The target is a Reelin domain-containing protein from the fungus Sistotremastrum. Its binding site consists mostly of loops, beside a helical stretch with exposed hydrophobic side chains.

Target sequence: MFSKIFITFIAAVAVTAQGIESGTLTQYTTIPSSFTCGDASGDGPVIAVSPDMLEEFGCGHTVTVFFGTGASATSATATIGQLDTGITSLGNIKGPIILFTALGATGPGPISVTWEP

Starting design, a helical minibinder of 93 residues: QLSSENYKEIISIIKTQFIKYDPPKKGETDDDVEKRINKFFNMFGVYSVAAQIAAKIDAAKSDAAKAALLALRDKIIDAAIENMKMYIEAQKQ

A model of the two together, with the target as the first chain:
């Protein structure tokens, strides 16, 4: 059934696009006195995201960040809490060195990550 | 909070360094100092990361796995202290 095969392929593409972002993680070079979202973070290190990502998910949203591929892949939770207007690619994020270390990586990046909002 | 001895140790080490690097000011209560510490620990996920690594250490199945996790814990503590120093300096101006 030709139509059934196309529907299945479209569904598989939709699954791969379900809120998985791809981009880089770069270390904060300057620590502000407070983040855009203030003290609202609590469930992992605060990451900076693009304006569109902050608007879409909001302050305090927990994400899972993935580093590496296959059986060696690592993950750590992080909190959306900082706006960075210099971030123009939707999948790019900035984070503290403790996030890199939790992922088994070293700063200052950039390192390739995916993340699930 | 978790009752894990590994968790308590990580938190204690970093709190001790925070107080050493940014000691109580004249007129500050213990509660005022704790509020400063809690702000930093929440912003940089110290509570969350400490709980996660402590749980992994507590669940380690072999001496080799435990040794690797203890090494990672030490790197996490060092990273948290580095972030702490940057944060405290940023608070001054």
């Amino acid at each position: 059934m030709f139509s059934k095969i196309f529907i299945t392929f479209i569904a598989a593409v939709a699954v791969t696009a379900q809120g998985i972002e791809s981009g880089t993680l770069t270390q904060y070079t300057t620590i502000p006195s407070s983040f855009t979202c203030g003290d609202a973070s609590g469930d992992g290190p605060v990451i900076a995201v693009s304006p569109d990502m902050l608007e879409e998910f909001g302050c305090g949203h927990t994400v899972t960040v993935f580093f590496g591929t296959g059986a060696s892949a690592t993950s750590a939770t992080a909190t959306i809490g900082q706006l960075d207007t210099g971030i123009t690619s939707l999948g790019n994020i900035k984070g503290p060195i403790i996030l890199f270390t939790a992922l088994g990586a070293t700063g200052p990046g950039p390192i390739s990550v995916t993340w699930e909002p | 909070q978790l009752s894990s001895e590994n968790y308590k140790e990580i938190i204690s080490i970093i709190k001790t360094q925070f107080i050493k690097y940014d000691p109580p000011k004249k007129g500050e209560t213990d509660d005022d100092v704790e509020k400063r510490i809690n702000k930093f620990f929440n912003m940089f996920g110290v509570y969350s990361v400490a709980a996660q690594i402590a749980a992994k250490i507590d669940a380690a199945k072999s001496d080799a796995a435990k040794a690797a996790l203890l090494a990672l814990r030490d790197k996490i503590i060092d990273a948290a202290i580095e972030n702490m120093k940057m944060y405290i300096e940023a608070q001054k101006q």

Binder helix 2 lies against target Ile31, Phe35 and Pro96, helix 3 meets target Asp43, Pro45 and Ile98, and helix 4 runs from target Thr101 past Ile97 to Ile31. All structures and outcomes here are model predictions, so experiments might show something different. Each mutant is made from the best design so far, the incumbent, and compared with it.

## Mutant 1: Leu72His

The predicted interaction between the target and the Leu72His mutant benefits greatly. Leucine, in helix 4, rests against target Thr101, whereas histidine hydrogen-bonds to that residue's backbone, suggesting that this spot rewards a polar partner. Binder Glu82 also gains contact with target Ile97. This mutant becomes the incumbent.

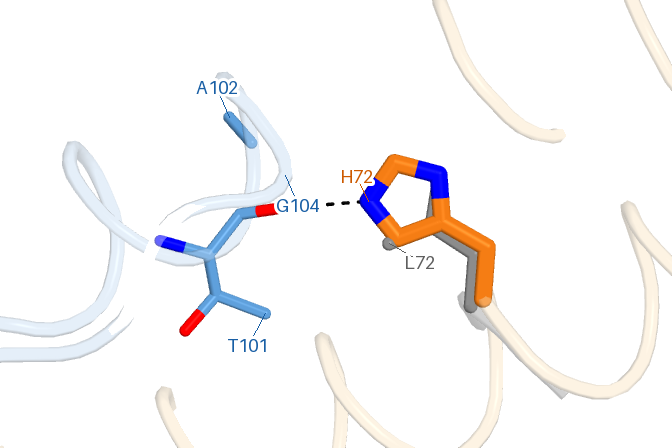
Leu72His beside target Thr101, Ala102 and Gly104, with the old side chain gray, the new one orange and target residues blue. Only one of the repeated predictions is pictured each time, with dashes for its possible hydrogen bonds; the description keeps to bonds found in a majority of the models.

## Mutant 2: Val49Met

With Val49Met introduced, predicted affinity falls sharply. Both side chains reach from helix 3 to target Pro45, Ile98 and Ala102, but binder His72 loses its hydrogen bond. The longer methionine may crowd this patch and disturb helix 4. Valine stays.

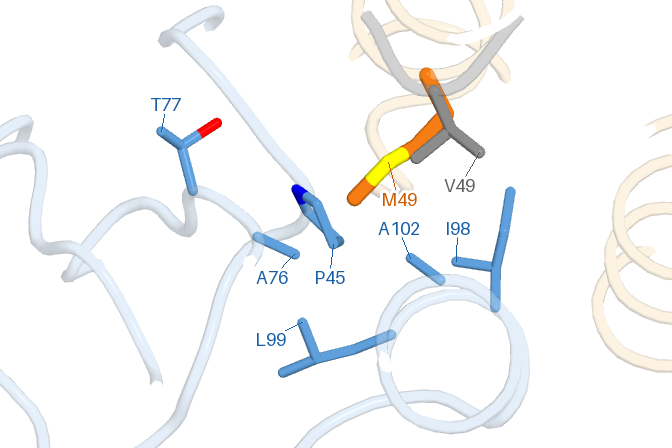
Val49Met among target Pro45, Ile98, Leu99 and Ala102.

## Mutant 3: Lys39Ile, Met43Arg, Tyr87Glu

Incorporating Lys39Ile, Met43Arg and Tyr87Glu is expected to reduce affinity greatly. In helix 2, Ile39 makes no lasting contact, and position 43 loses its backbone hydrogen bond with target Val46. In helix 4, Glu87 only grazes target Ile31, where tyrosine packed. The whole binder shifts, no single edit can be blamed, and all are dropped.

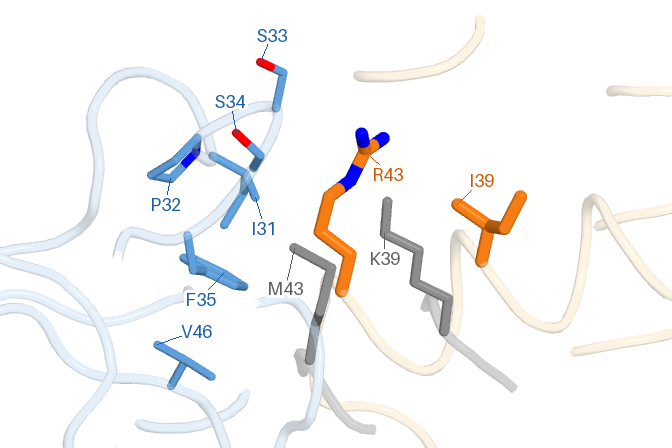
Met43Arg and Lys39Ile near target Ile31, Ser33, Phe35 and Val46.

## Mutant 4: Phe44Trp, Lys75Arg, Ala80Ile

With Phe44Trp, Lys75Arg and Ala80Ile, the binder is predicted to grip the target about as well as before. Trp44, in helix 2, keeps phenylalanine's partners and adds target Tyr28 and Pro32. In helix 4, Ile80 reaches target Ile98 while Arg75 remains peripheral. Losses elsewhere, including binder Asn83's hydrogen bond to the target Ile98 backbone, may offset these gains. The incumbent stands.

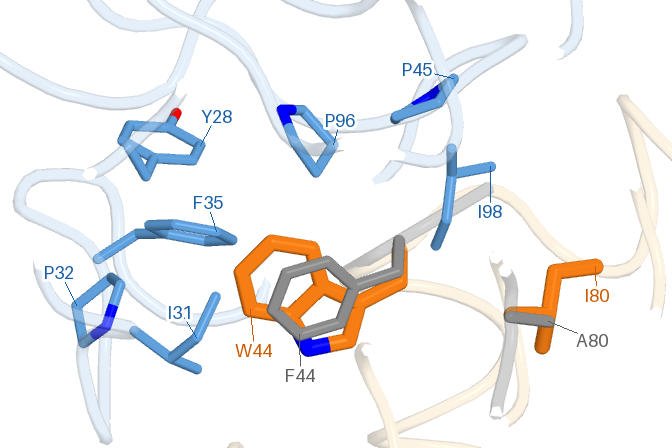
Phe44Trp and Ala80Ile with target Tyr28, Ile31, Phe35, Pro96 and Ile98.

## Mutant 5: Lys39Arg, Asn83Gln, Ala90Leu

With Lys39Arg, Asn83Gln and Ala90Leu, the modelled interaction suffers. Arg39 gains a salt bridge with target Asp39 and a hydrogen bond to target Ser33, and Leu90 keeps alanine's contact with target Ile31. However, Gln83 loses the bond to the target Ile98 backbone, and packing thins along helix 4. Those losses seem to outweigh the gains, and the edits are discarded.

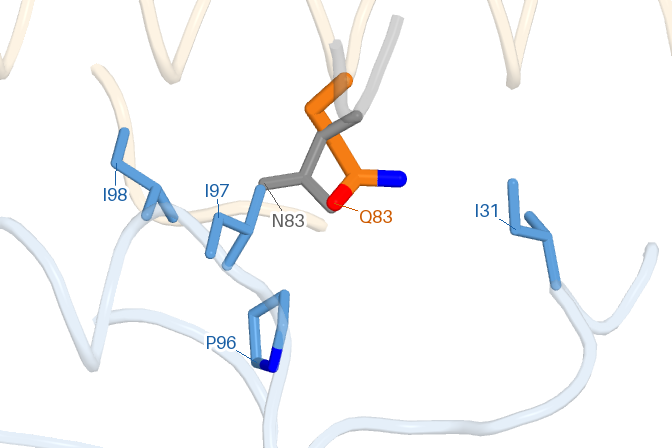
Asn83Gln beside target Pro96, Ile97 and Ile98.

## Mutant 6: Val46Ser, Glu82Tyr

Once Val46Ser and Glu82Tyr are introduced, computed affinity drops steeply. Binder position 46, in helix 3, still only brushes target Ile98, and position 82, in helix 4, still lies against target Ile97. The contacts do not explain the result. Neither edit is kept.

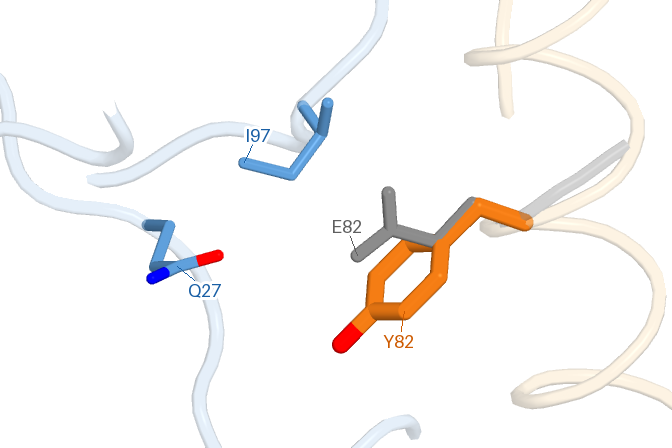
Glu82Tyr beside target Gln27 and Ile97.

## Mutant 7: Ser48Asn, His72Asn

Incorporating Ser48Asn and His72Asn is predicted to cut affinity severely. In helix 3, Asn48 trades serine's hydrogen bond to the target Asp43 side chain for bonds to that residue's backbone and to target Thr77. Asn72, shorter than histidine, loses the bond to target Thr101. That loss is a plausible cause, though the edits are not tested apart. Ser48 and His72 remain.

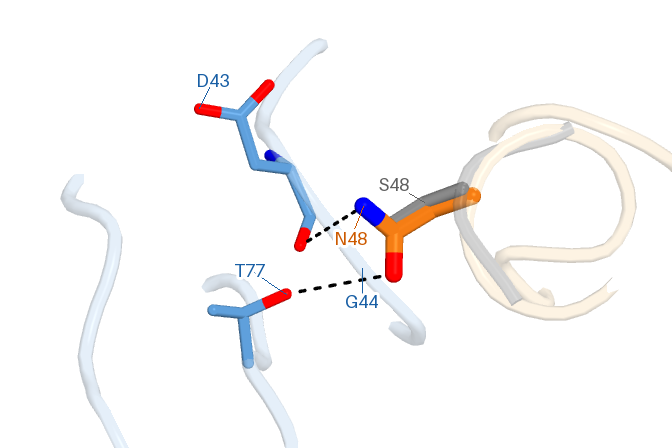
Ser48Asn with target Asp43, Gly44 and Thr77.

## Mutant 8: Phe44Ile, Ala79Leu, Tyr87Pro

With Phe44Ile, Ala79Leu and Tyr87Pro, the binder's predicted grip is far worse. It cannot be placed reliably on the target, so its new contacts are unknown. Proline could distort helix 4, leucine could crowd alanine's place against target Ile97, Ile98 and Thr101, and isoleucine could fit the aromatic site poorly. All are dropped.

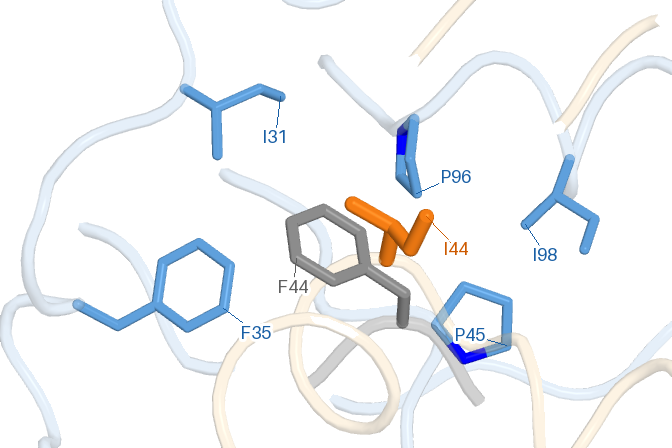
Phe44Ile with target Ile31, Phe35 and Pro96.

## Mutant 9: Lys39Ile, Ile76Val, Ala90Glu

For the mutant carrying Lys39Ile, Ile76Val and Ala90Glu, the predicted interaction suffers badly. Position 39 stays marginal, Val76 in helix 4 settles against target Ile98, and Glu90 puts a charge where alanine met hydrophobic target Ile31. Binder His72 again loses its hydrogen bond, which may contribute. The incumbent is unchanged.

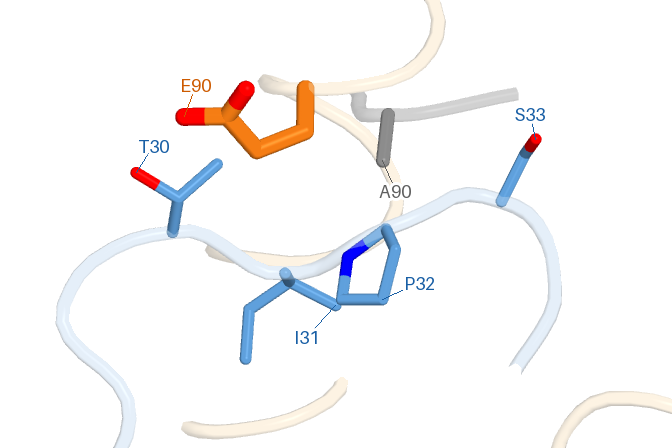
Ala90Glu near target Thr30, Ile31, Pro32 and Ser33.

## Mutant 10: Phe44Pro, Ser48Glu, Tyr87Gln

With Phe44Pro, Ser48Glu and Tyr87Gln introduced, modelled affinity falls. The binder docks differently: the Pro44 backbone bonds to target Thr101, Glu48 meets target Ile98 instead of Asp43, and Gln87 leaves target Ile31. Removing aromatic rings and placing an acid near target Asp43 may both disfavor the original arrangement. None is carried forward.

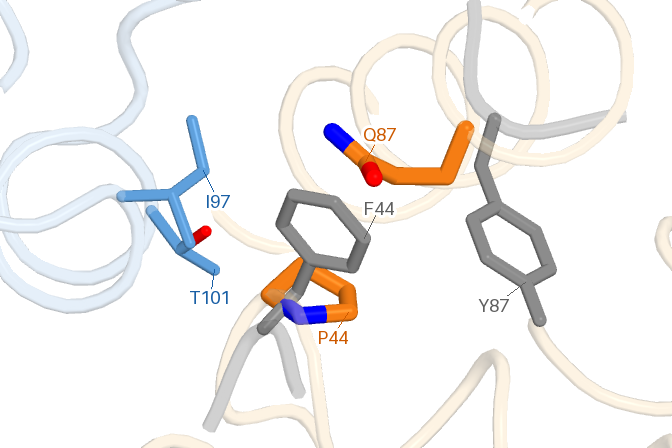
Phe44Pro and Tyr87Gln with target Ile97 and Thr101, the old binder overlaid on the new pose.

## Mutant 11: Phe44Met, Met86Phe

Incorporating Phe44Met and Met86Phe is expected to lower affinity greatly. Met44 keeps the same target partners, and position 86 in helix 4 still meets target Ile31. Yet binder Tyr87 loses Ile31, and binder Asn83 loses its hydrogen bond. The ring at 86 may displace neighbors, or methionine may fill the space at 44 less well. Both edits are set aside.

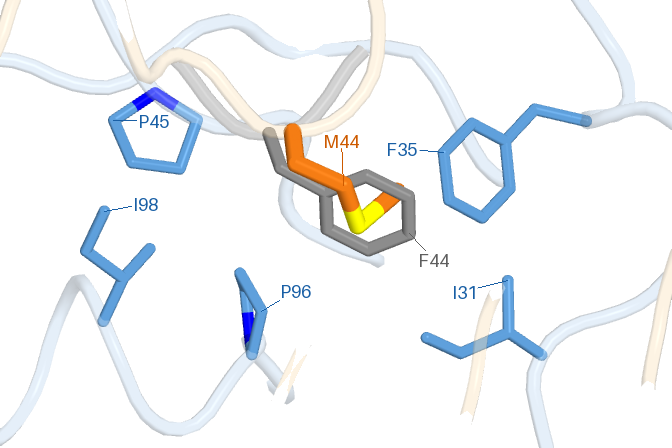
Phe44Met among target Ile31, Phe35 and Pro96.

## Mutant 12: Gly45Leu, Tyr87Trp

With Gly45Leu and Tyr87Trp, the binder is predicted to hold the target far less well. No dependable bound structure emerges to explain why. Binder Gly45 sits in a loop close to target Gly44 and Pro45, where leucine may lack room, and tryptophan may be too bulky beside target Ile31. The incumbent stays.

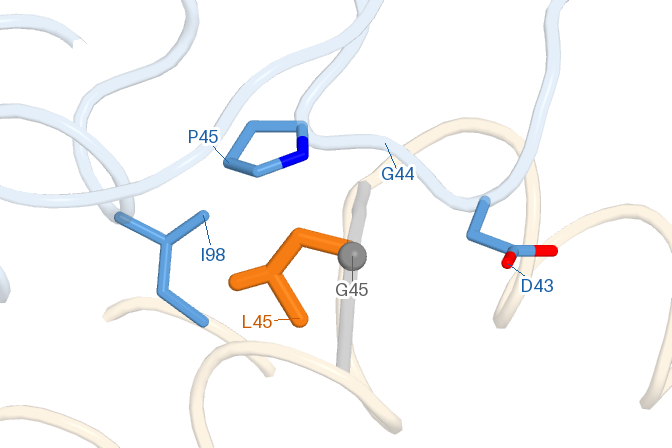
Gly45Leu near target Asp43, Gly44, Pro45 and Ile98.

## Mutant 13: Gln17Asn, Asn83Glu

With Gln17Asn and Asn83Glu, the computed interaction benefits. Position 17, in helix 1, has no stable target contact before or after. Glu83 adds packing against target Pro96 and hydrogen-bonds to the backbone of target Ile97 in place of Ile98. Carboxylates suit the free backbone NH groups at the start of a helix, making this edit the likelier contributor. Both edits enter the incumbent.

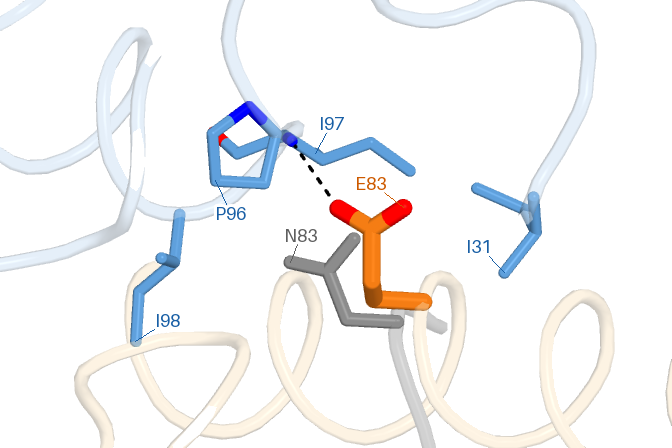
Asn83Glu beside target Pro96, Ile97 and Ile98.

## Mutant 14: Gln1Asn, Glu83Asp, Met86Glu

With Gln1Asn, Glu83Asp and Met86Glu introduced, predicted affinity rises. Asp83 bonds to the backbone of both target Ile97 and Ile98, so the shorter acid may cap that helix better. Glu86 keeps methionine's contact with target Ile31, and terminal position 1 stays unengaged. Elsewhere, binder Ser48 and Gln91 gain hydrogen bonds while Lys39 loses its own. Credit cannot be divided, and all three edits are carried forward.

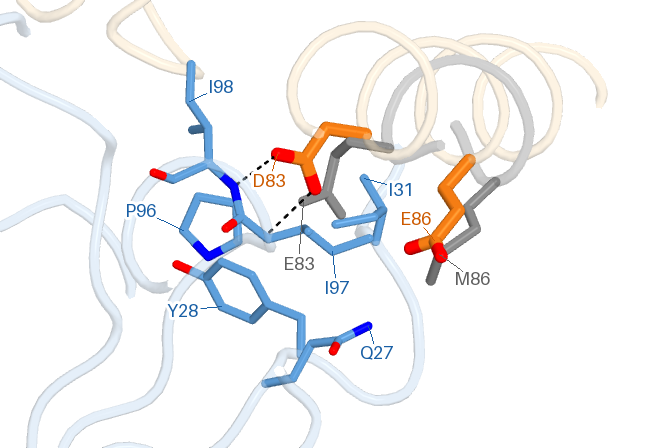
Glu83Asp and Met86Glu with target Ile31, Pro96, Ile97 and Ile98.

## Mutant 15: Met43Tyr

Incorporating Met43Tyr is predicted to leave affinity about the same. Tyrosine hydrogen-bonds to target Asp39 and exchanges target Ser41 for Gly38 as a neighbor. Like methionine, it lies against target Phe35 and pairs its backbone with target Val46, which may be what matters here. Methionine is retained.

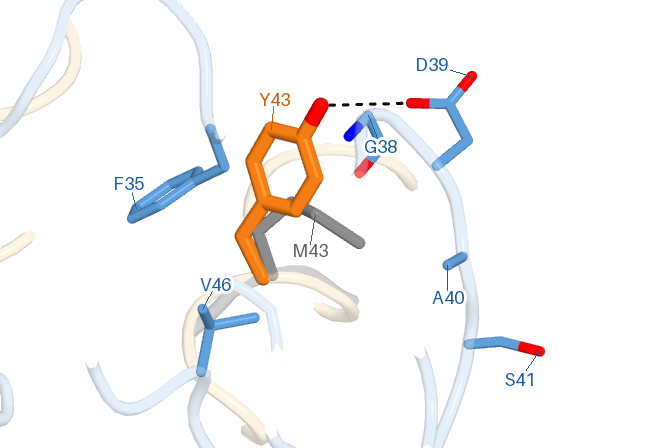
Met43Tyr among target Phe35, Gly38, Asp39, Ser41 and Val46.

## Mutant 16: Asn42Asp, Ala79Val, Ala80Leu

With Asn42Asp, Ala79Val and Ala80Leu, the modelled grip is much weaker. Position 42 in helix 2 remains peripheral, Val79 keeps alanine's partners, and Leu80 now presses on target Ile98. Binder Phe44 loses target Phe35, and binder Asp83 loses target Pro96. Added bulk may pry at the interface, or the target's acidic loop may repel Asp42. The edits are dropped.

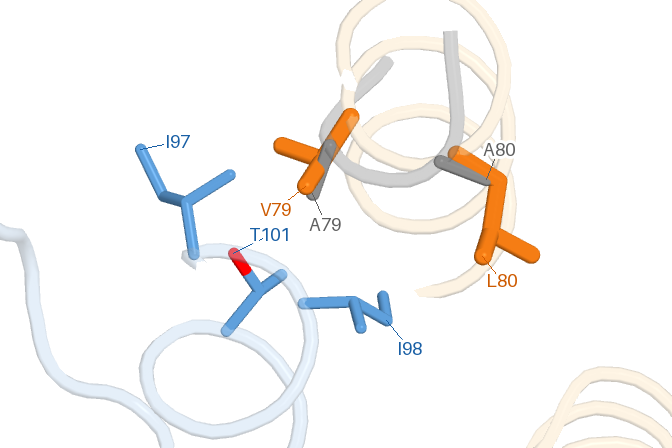
Ala79Val and Ala80Leu beside target Ile97, Ile98 and Thr101.

## What this target wants

The best design overall is mutant 14, which carries Gln1Asn, Gln17Asn, Leu72His, Asn83Asp and Met86Glu. It is predicted to bind far better than the start, with a confidently modelled interface.

Final sequence: NLSSENYKEIISIIKTNFIKYDPPKKGETDDDVEKRINKFFNMFGVYSVAAQIAAKIDAAKSDAAKAALLAHRDKIIDAAIEDMKEYIEAQKQ

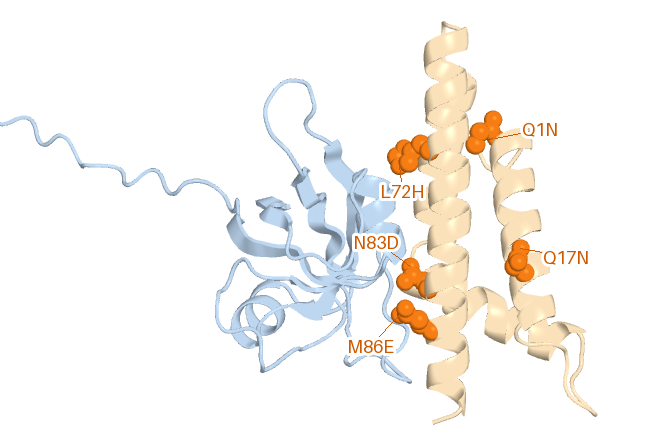
The final complex, with the target pale blue, the binder pale orange and side chains that differ from the start as orange spheres.

The predictions favor hydrophobic packing flanked by hydrogen bonds to the target's backbone. Histidine at binder position 72, bonding to target Thr101, is the only gain traced to a single edit. An acid at 83, preferably aspartate, appears to suit the backbone of target Ile97 and Ile98.

For packing, they favor an aromatic ring at 44 against target Ile31, Phe35 and Pro96, methionine or tyrosine at 43, and compact valine at 49. Binder Gly45, Ala79, Tyr87 and Ala90 seem worth keeping, although that evidence comes from combined edits. Binder Ser48, Gln52 and Gln91 supply further hydrogen bonds.

The predictions argue against extra bulk at 49 or 79, non-aromatic residues at 44, and changes that pull His72 off its partner. New contacts alone, even a salt bridge, do not ensure better predicted binding.